Substitutions in a minibinder against flagellar FliJ

The target is the flagellar protein FliJ from Sphingomonadales, possibly a single domain of it: MSSKLVSRRQRLVRVRGVQHAQAVAETVRARDEAASIEHNAQRVARVRSDLFHNDSNMMGGTLAAYREMADRLERAGKQLEGALYDARKVIDHKQEKQVEASREKEIAERLREQASARVEAQREARISAIPPHKLLRMRMMAQSGDKE

The starting binder has 78 residues: MSKKEKEKEARRAEIEALVERLEKLESKFKKAIRNGGDPEEINQKFGNLAQNLLKVIDATIEQVRRQVREAAEDDDDD

Here is the predicted structure of the unmutated complex.
């Protein structure tokens, strides 16, 4: 009876551990996506900035074309920044789920520890309840039983 | 991996490749300007590439916004 409770609690600990590991993996994946968006936003901004560094060497028609390109890159950069903001919201949500899974794992671990402690206390109570003369007789019977 | 996860990774790789091509084309712009190249042809290539980047970014933004909407739906259950 009691050992079946401990076994059930051990299985629950394992299930909660898997759920926590899955939540961690989802958080990592969300962070990697946001990092990729941020990296590309920085690269687009760099290309746009370099277009302005060439202004002193440009002719009129070429200058207008470069400014149109810089405007398109600015729009792309703003869209990437918007996507980055949204991706960070996904990170926050996944991190909240990770914290929840960690708490459920801790609860399962505490319940398993409580069940194990209860089984040990019951076992000690049973042993302590055996009268000393009965323990001695049981020990003497076990030793002499080997001779026959 | 799910089909949606593979599509998301493919879009991410496409954006990365387009940005890398923009960087390389910028380097060619600088070389061509120093060597007296034709800036009009280079600007047209740059414009086409940037327009393709915007289209792929739009698709990526819609996918991320869908993820945000799905996350908000989970919060409504509490």
């Amino acid at each position: 009876m009691s050992s079946k409770l401990v076994s059930r609690r051990q299985r629950l600990v394992r299930v909660r551990g898997v759920q926590h590991a899955q939540a961690v993996a989802e958080t990592v994946r969300a962070r990697d996506e946001a990092a990729s968006i941020e990296h590309n936003a920085q690269r687009v901004a760099r290309v746009r900035s370099d277009l302005f560094h060439n202004d002193s060497n440009m002719m009129g028609g070429t200058l207008a074309a470069y400014r149109e390109m810089a405007d398109r890159l600015e729009r792309a950069g703003k869209q990437l920044e918007g996507a980055l903001y949204d991706a960070r919201k996904v990170i926050d949500h996944k991190q909240e789920k990770q914290v929840e899974a960690s708490r459920e794992k801790e609860i399962a671990e505490r319940l398993r520890e409580q069940a194990s402690a209860r089984v040990e206390a019951q076992r000690e109570a049973r042993i302590s309840a055996i009268p000393p003369h009965k323990l001695l007789r049981m020990r003497m019977m076990a030793q002499s039983g080997d001779k026959e | 991996m799910s089909k949606k996860e593979k599509e998301k990774e493919a879009r991410r790789a496409e954006i990365e490749a387009l940005v890398e091509r923009l960087e390389k084309l910028e380097s060619k712009f600088k070389k061509a300007i120093r060597n007296g190249g034709d800036p009009e042809e280079i600007n047209q290539k740059f414009g086409n590439l940037a327009q393709n980047l915007l289209k792929v970014i739009d698709a990526t933004i819609e996918q991320v916004r869908r993820q945000v909407r799905e996350a908000a739906e989970d919060d409504d259950d509490d």

All structures and effects described here come from a structural model, so they are plausible predictions that no experiment has checked.

The first variant combines E5->D, F46->L and I57->E in the binder, and its predicted affinity is lower than that of the start. Neither sequence settles into a reliable position on the target, so contacts cannot explain the difference. The start remains the working design.

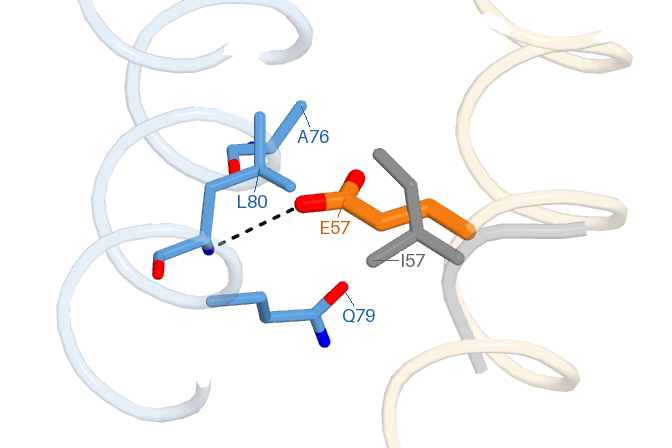
I57->E near target A76, Q79 and L80, with the old side chain gray, the new one orange and target residues blue. Here and below, any dashes link polar atoms that lie close in one sampled model; a bond that most other predictions lack is treated as absent in the text.

A71->I, in the binder's second helix, comes out ahead in the prediction. The complex now has a well-defined arrangement, with the isoleucine resting against target V90 and H93. Its larger hydrocarbon side chain probably provides an anchor that alanine is too short to supply. This variant becomes the working design.

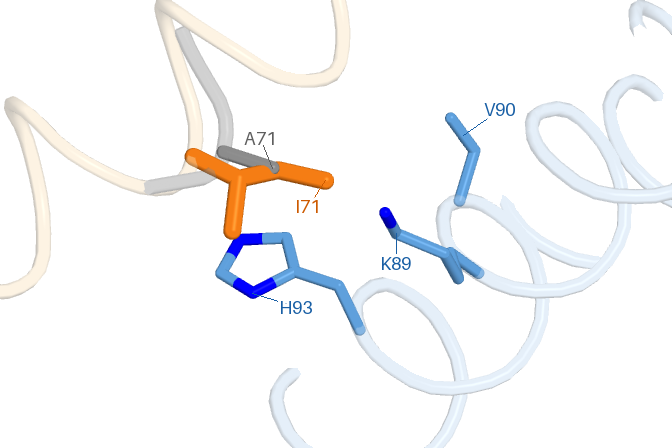
A71->I beside target K89, V90 and H93.

With E5->R and E23->T in the first helix, predicted affinity is lower. Binder E5 forms a salt bridge with target R29, while binder E23 pairs with target R43 and R46 and touches V47. Once both acids are gone, the binder's placement is uncertain again. Losing their charge pairing is a likely cause, though the two effects cannot be separated.

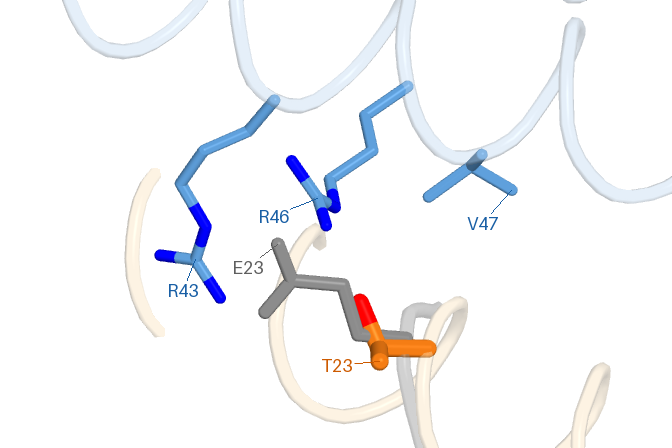
E23->T beside target R43, R46 and V47.

F29->E comes out behind in the prediction. The binder's phenylalanine lies against target Y66 and M69, and with glutamate the model finds no dependable docking. A charged group is presumably a poor fit beside these largely nonpolar side chains.

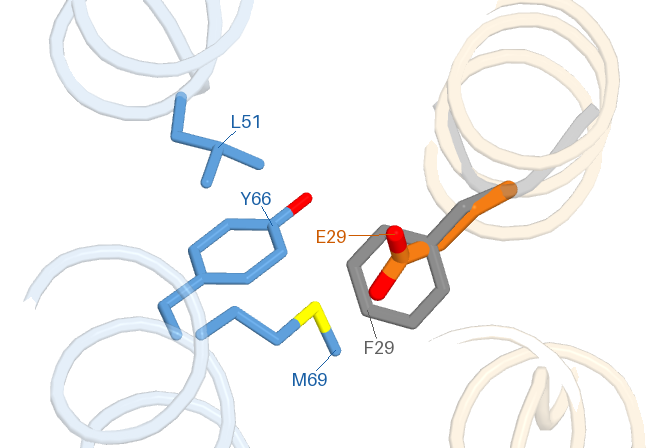
F29->E near target L51, Y66 and M69, with the variant laid onto the earlier design's pose.

Together, L22->R, F29->L and L54->G make predicted affinity far lower. In the working design, binder L22 grazes target L73, F29 meets target Y66 and M69, and L54 leans on target R75 and A76. The variant has no settled placement. Charge at a nonpolar site, loss of a ring and a helix-weakening glycine could each contribute.

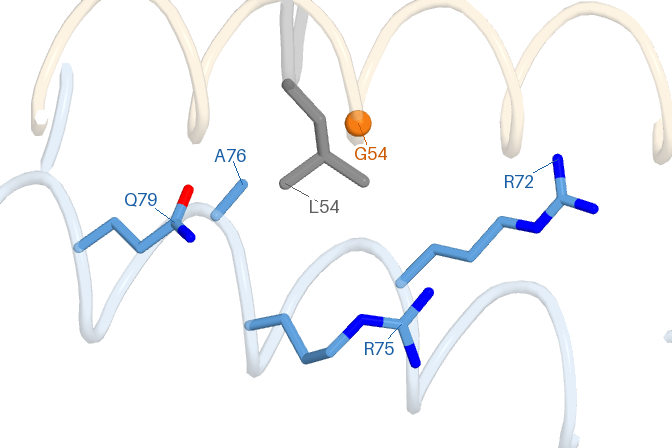
L54->G near target R72, R75, A76 and Q79, with the variant laid onto the earlier design's pose.

F46->I falls far behind in the prediction. Binder F46 nestles against target V47, M69 and L73, and the defined complex disappears with isoleucine. Being hydrophobic is evidently not enough here. Isoleucine is shorter and branches next to the backbone, which may suit both the site and the second helix poorly.

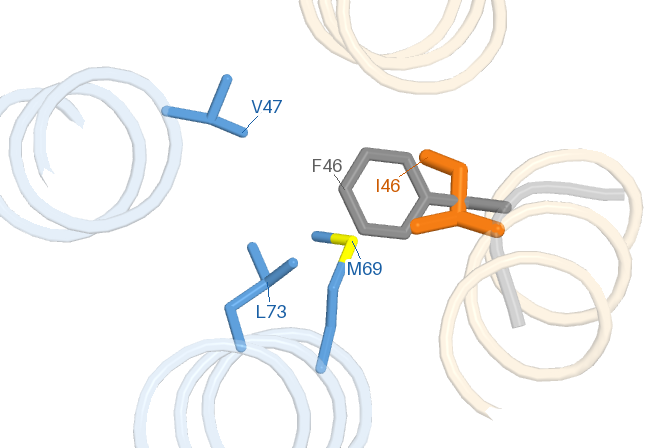
F46->I beside target V47, M69 and L73.

Predicted affinity is far higher with I15->L and A50->I. Binder position 15 touches target N40 either way. At binder position 50, alanine reaches only target R72, whereas isoleucine also reaches M69 and L73. Binder L22 now sits against target V47 and L73, and T60 against target I37, although binder K8 loses its salt bridge to target E33 and L54 leaves target R75. Better filling of the nonpolar patch by I50 is the likelier explanation, but neither substitution is tested alone. Both enter the working design.

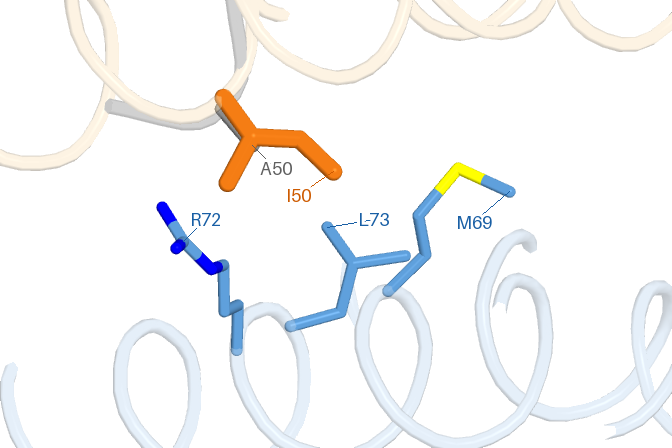
A50->I beside target M69, R72 and L73.

T60->Q lowers predicted affinity. Both side chains touch target I37, but the hydrogen bond from binder Q67 to target E33 disappears. The longer, more polar glutamine may fit this part of the second helix's interface less well than compact threonine.

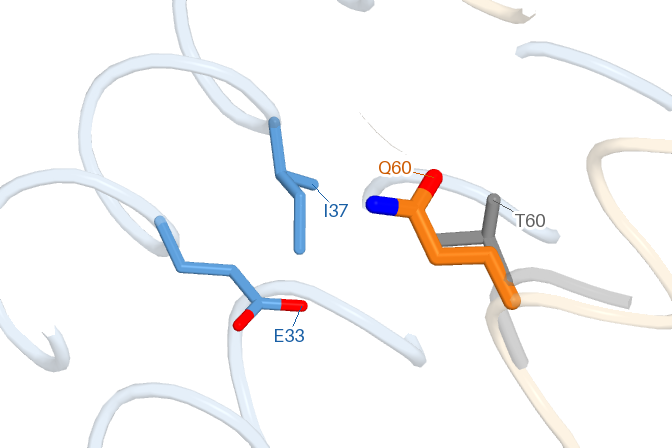
T60->Q beside target E33 and I37.

The combination of K24->E, T60->Q and D74->E also comes out behind in the prediction. Binder position 24 has no lasting target contact with either residue, and E74 turns a faint contact with target H93 into a hydrogen bond. However, binder Q60 loses target I37 and L15 loses target N40, despite small packing gains elsewhere. Given its effect alone, the glutamine is the main suspect.

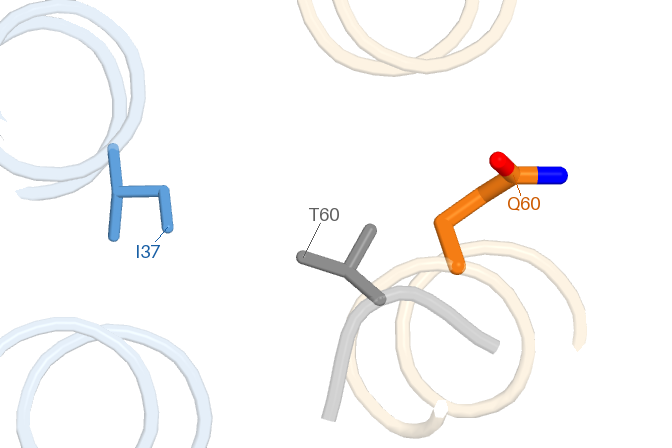
T60->Q beside target I37.

With E23->D and F29->Y, predicted affinity is far lower. The binder's tyrosine stays against target Y66 and adds a hydrogen bond to it. The shorter aspartate keeps the salt bridge to target R43 but no longer lies along that side chain. Binder V19 also loses target N40, and L22 loses target V47 and L73. The first helix appears less well seated, though neither substitution is isolated.

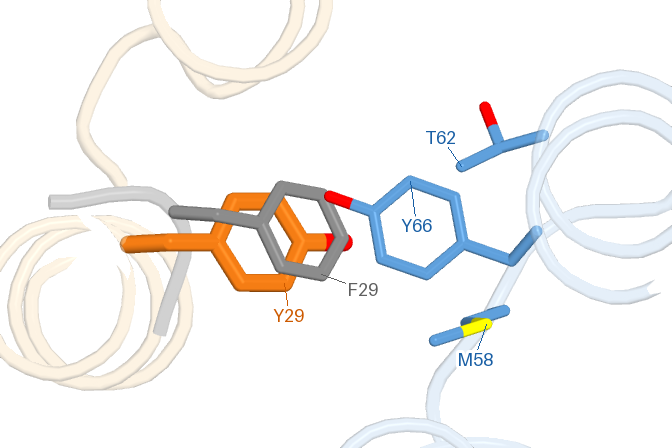
F29->Y near target M58, T62 and Y66.

L15->W with F46->V comes out behind in the prediction. The tryptophan trades target N40 for E33, S36 and I37, while the valine only brushes target L51 and M69, weakening the M69 contact that phenylalanine makes. The binder shifts, breaking the salt bridges from its E5 and E16 to target R29 and R43. Binder K8 finds target E26, but binder R12 ends up near the like-charged target R29. The bulky ring may displace the first helix, and valine repeats the branching seen with F46->I.

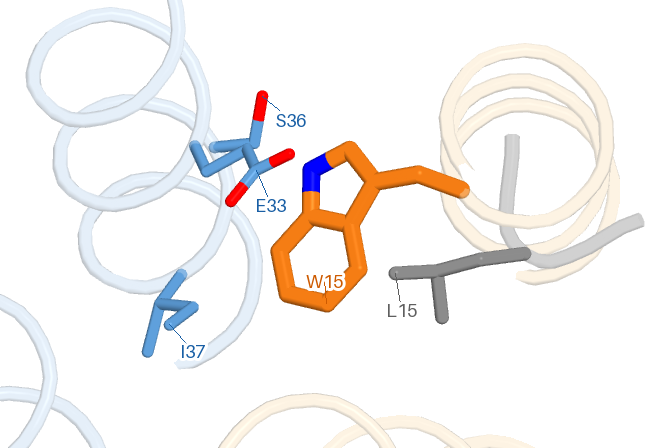
L15->W beside target E33, S36 and I37, with the old binder laid onto the new pose.

L22->E and V68->T put the variant far behind in the prediction. The glutamate abandons target V47 and L73 for a salt bridge with R43, and the threonine only skims target D86 and V90, where valine rests on D86. The binder moves, and its E5, R12 and L15 lose target R29, S36 and N40 respectively. The new charge pair apparently cannot repay the lost packing.

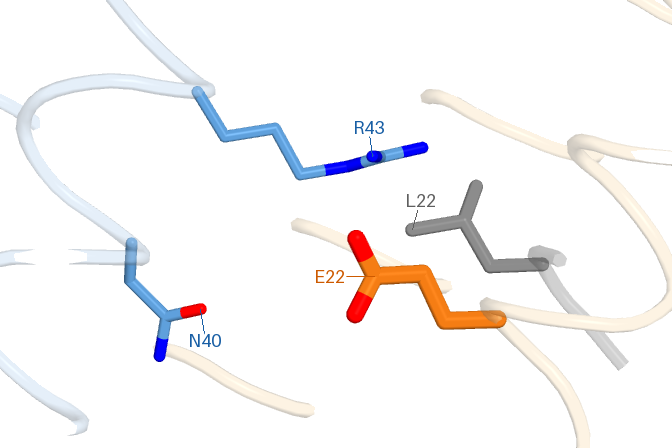
L22->E beside target N40 and R43, with the old binder laid onto the new pose.

For V19->I, predicted affinity is lower. The isoleucine keeps target N40 and R43 and also reaches V44. Binder E16 exchanges its salt bridge to target R43 for a hydrogen bond to S36, and T60 loses target I37, while K8 regains target E33. The extra carbon may nudge a snug interface out of register.

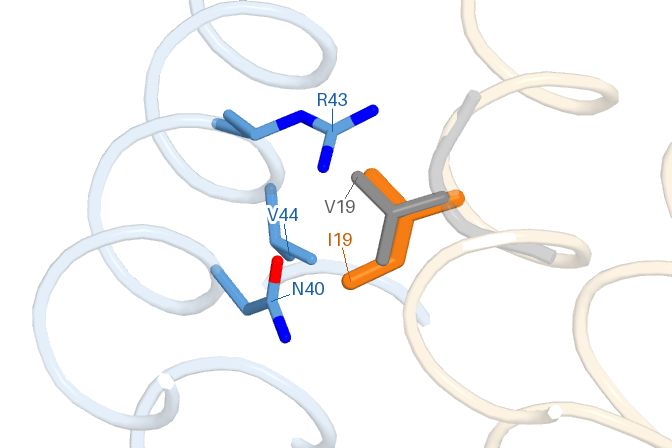
V19->I beside target N40, R43 and V44.

A variant with F29->Y, F46->L and I61->V comes out ahead in the prediction. Binder Y29 has no persistent target contact, giving up Y66, and L46 only grazes target M69. Binder V61 touches target Q79 as isoleucine does, and L54 gains target R72. These contacts do not clearly explain the improvement, but it shows that neither Y29 nor L46 is harmful in every setting. All three substitutions join the working design.

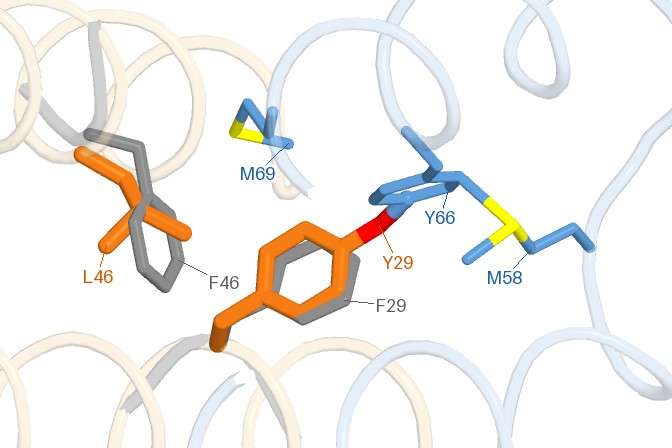
F46->L and F29->Y near target M58, Y66 and M69.

G47->Y leaves predicted affinity about the same. The binder's glycine in the second helix lies just within reach of target M69 and R72, and tyrosine makes firmer contact with M69. Binder E26 and V64 also gain target R43 and A83. The ring seems tolerated without adding much, and it is not kept.

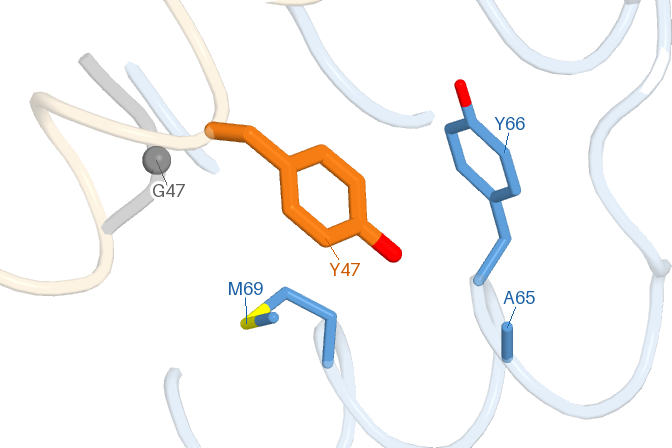
G47->Y near target A65, Y66 and M69, with the old binder laid onto the new pose.

V19->T, E20->L and I57->Q come out about level in the prediction. Binder position 19 loses target N40 and R43, and position 20 loses a marginal contact with R43. Binder Q57 retains target A76, Q79 and L80 and adds a hydrogen bond to Q79, while binder R12 gains a salt bridge to target E33. Gains and losses may cancel, and the working design stands.

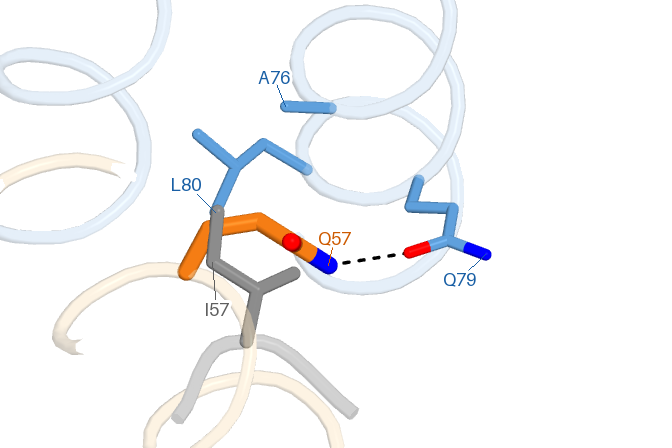
I57->Q beside target A76, Q79 and L80.

Predicted affinity is essentially unchanged by G37->K with D74->E. Binder position 37, in the loop, stays clear of the target, and E74 again reaches target H93 with a hydrogen bond. That bond at the end of the interface is probably exposed to water and worth little. Neither substitution is kept.

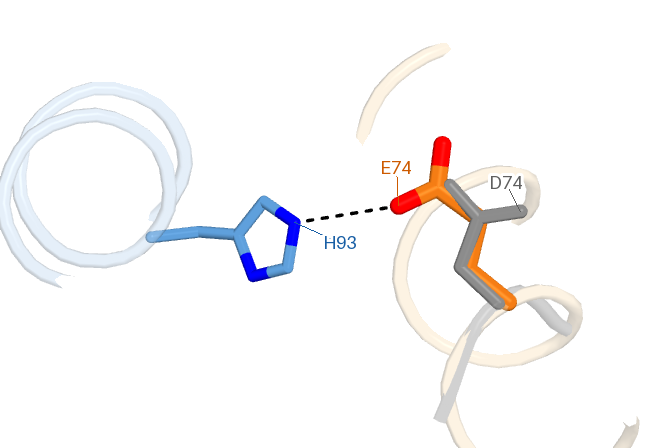
D74->E beside target H93.

L46->W, I50->Y and Q63->K give a far lower predicted affinity. The tryptophan expands a slight contact with target M69 to cover V47, L51, M69 and L73. The tyrosine stays on target R72 and hydrogen bonds to its backbone, but gives up M69 and L73. Binder K63 loses a faint contact with target E33, Q67 loses its hydrogen bond to E33, and L54 leaves target R72. Two large rings may overcrowd the patch that I50 fills.

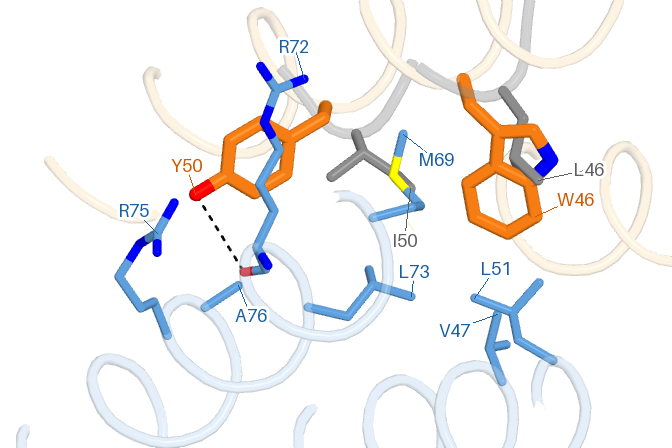
I50->Y and L46->W near target V47, L51, M69, R72, L73, R75 and A76.

The best design overall carries I15->L, F29->Y, F46->L, A50->I, I61->V and A71->I. It comes out far ahead of the start in the prediction and has a confidently modelled interface: MSKKEKEKEARRAELEALVERLEKLESKYKKAIRNGGDPEEINQKLGNLIQNLLKVIDATVEQVRRQVREIAEDDDDD

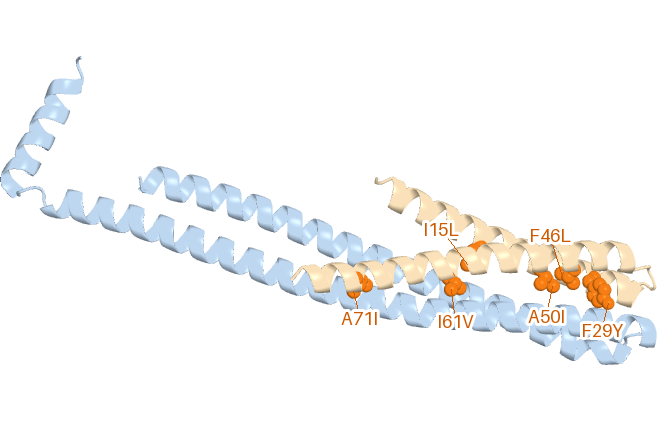
The final complex, with the target pale blue, the binder pale orange and side chains that differ from the start as orange spheres.

The predictions favor two binder helices that meet the target's helices through medium-sized nonpolar side chains. On the second helix, I71 against target V90 and H93 has the clearest support, followed by I50 against target M69, R72 and L73. Between them, binder L54, I57, V61, V64 and V68 follow the target from R72 to A87, and compact T60 meets target I37. Binder D58 and Q67 add hydrogen bonds to target Q79 and E33.

On the first helix, the predictions favor L15, V19 and L22 against target N40, R43 and V47, flanked by complementary charges. Binder E5 pairs with target R29, E16 with R43, and E23 with R43 and R46, while binder K30 pairs with target D50.

The predictions disfavor glutamate at binder position 29, isoleucine at 19 or 46, and glutamine at 60. With less certainty, because they come in combinations, they also disfavor charge at binder position 22, replacing the glutamates at 5 and 23, and large rings at 15 or at 46 and 50 together. Added hydrogen bonds and extra bulk often bring no predicted gain, so preserving the seating of both helices appears to matter more.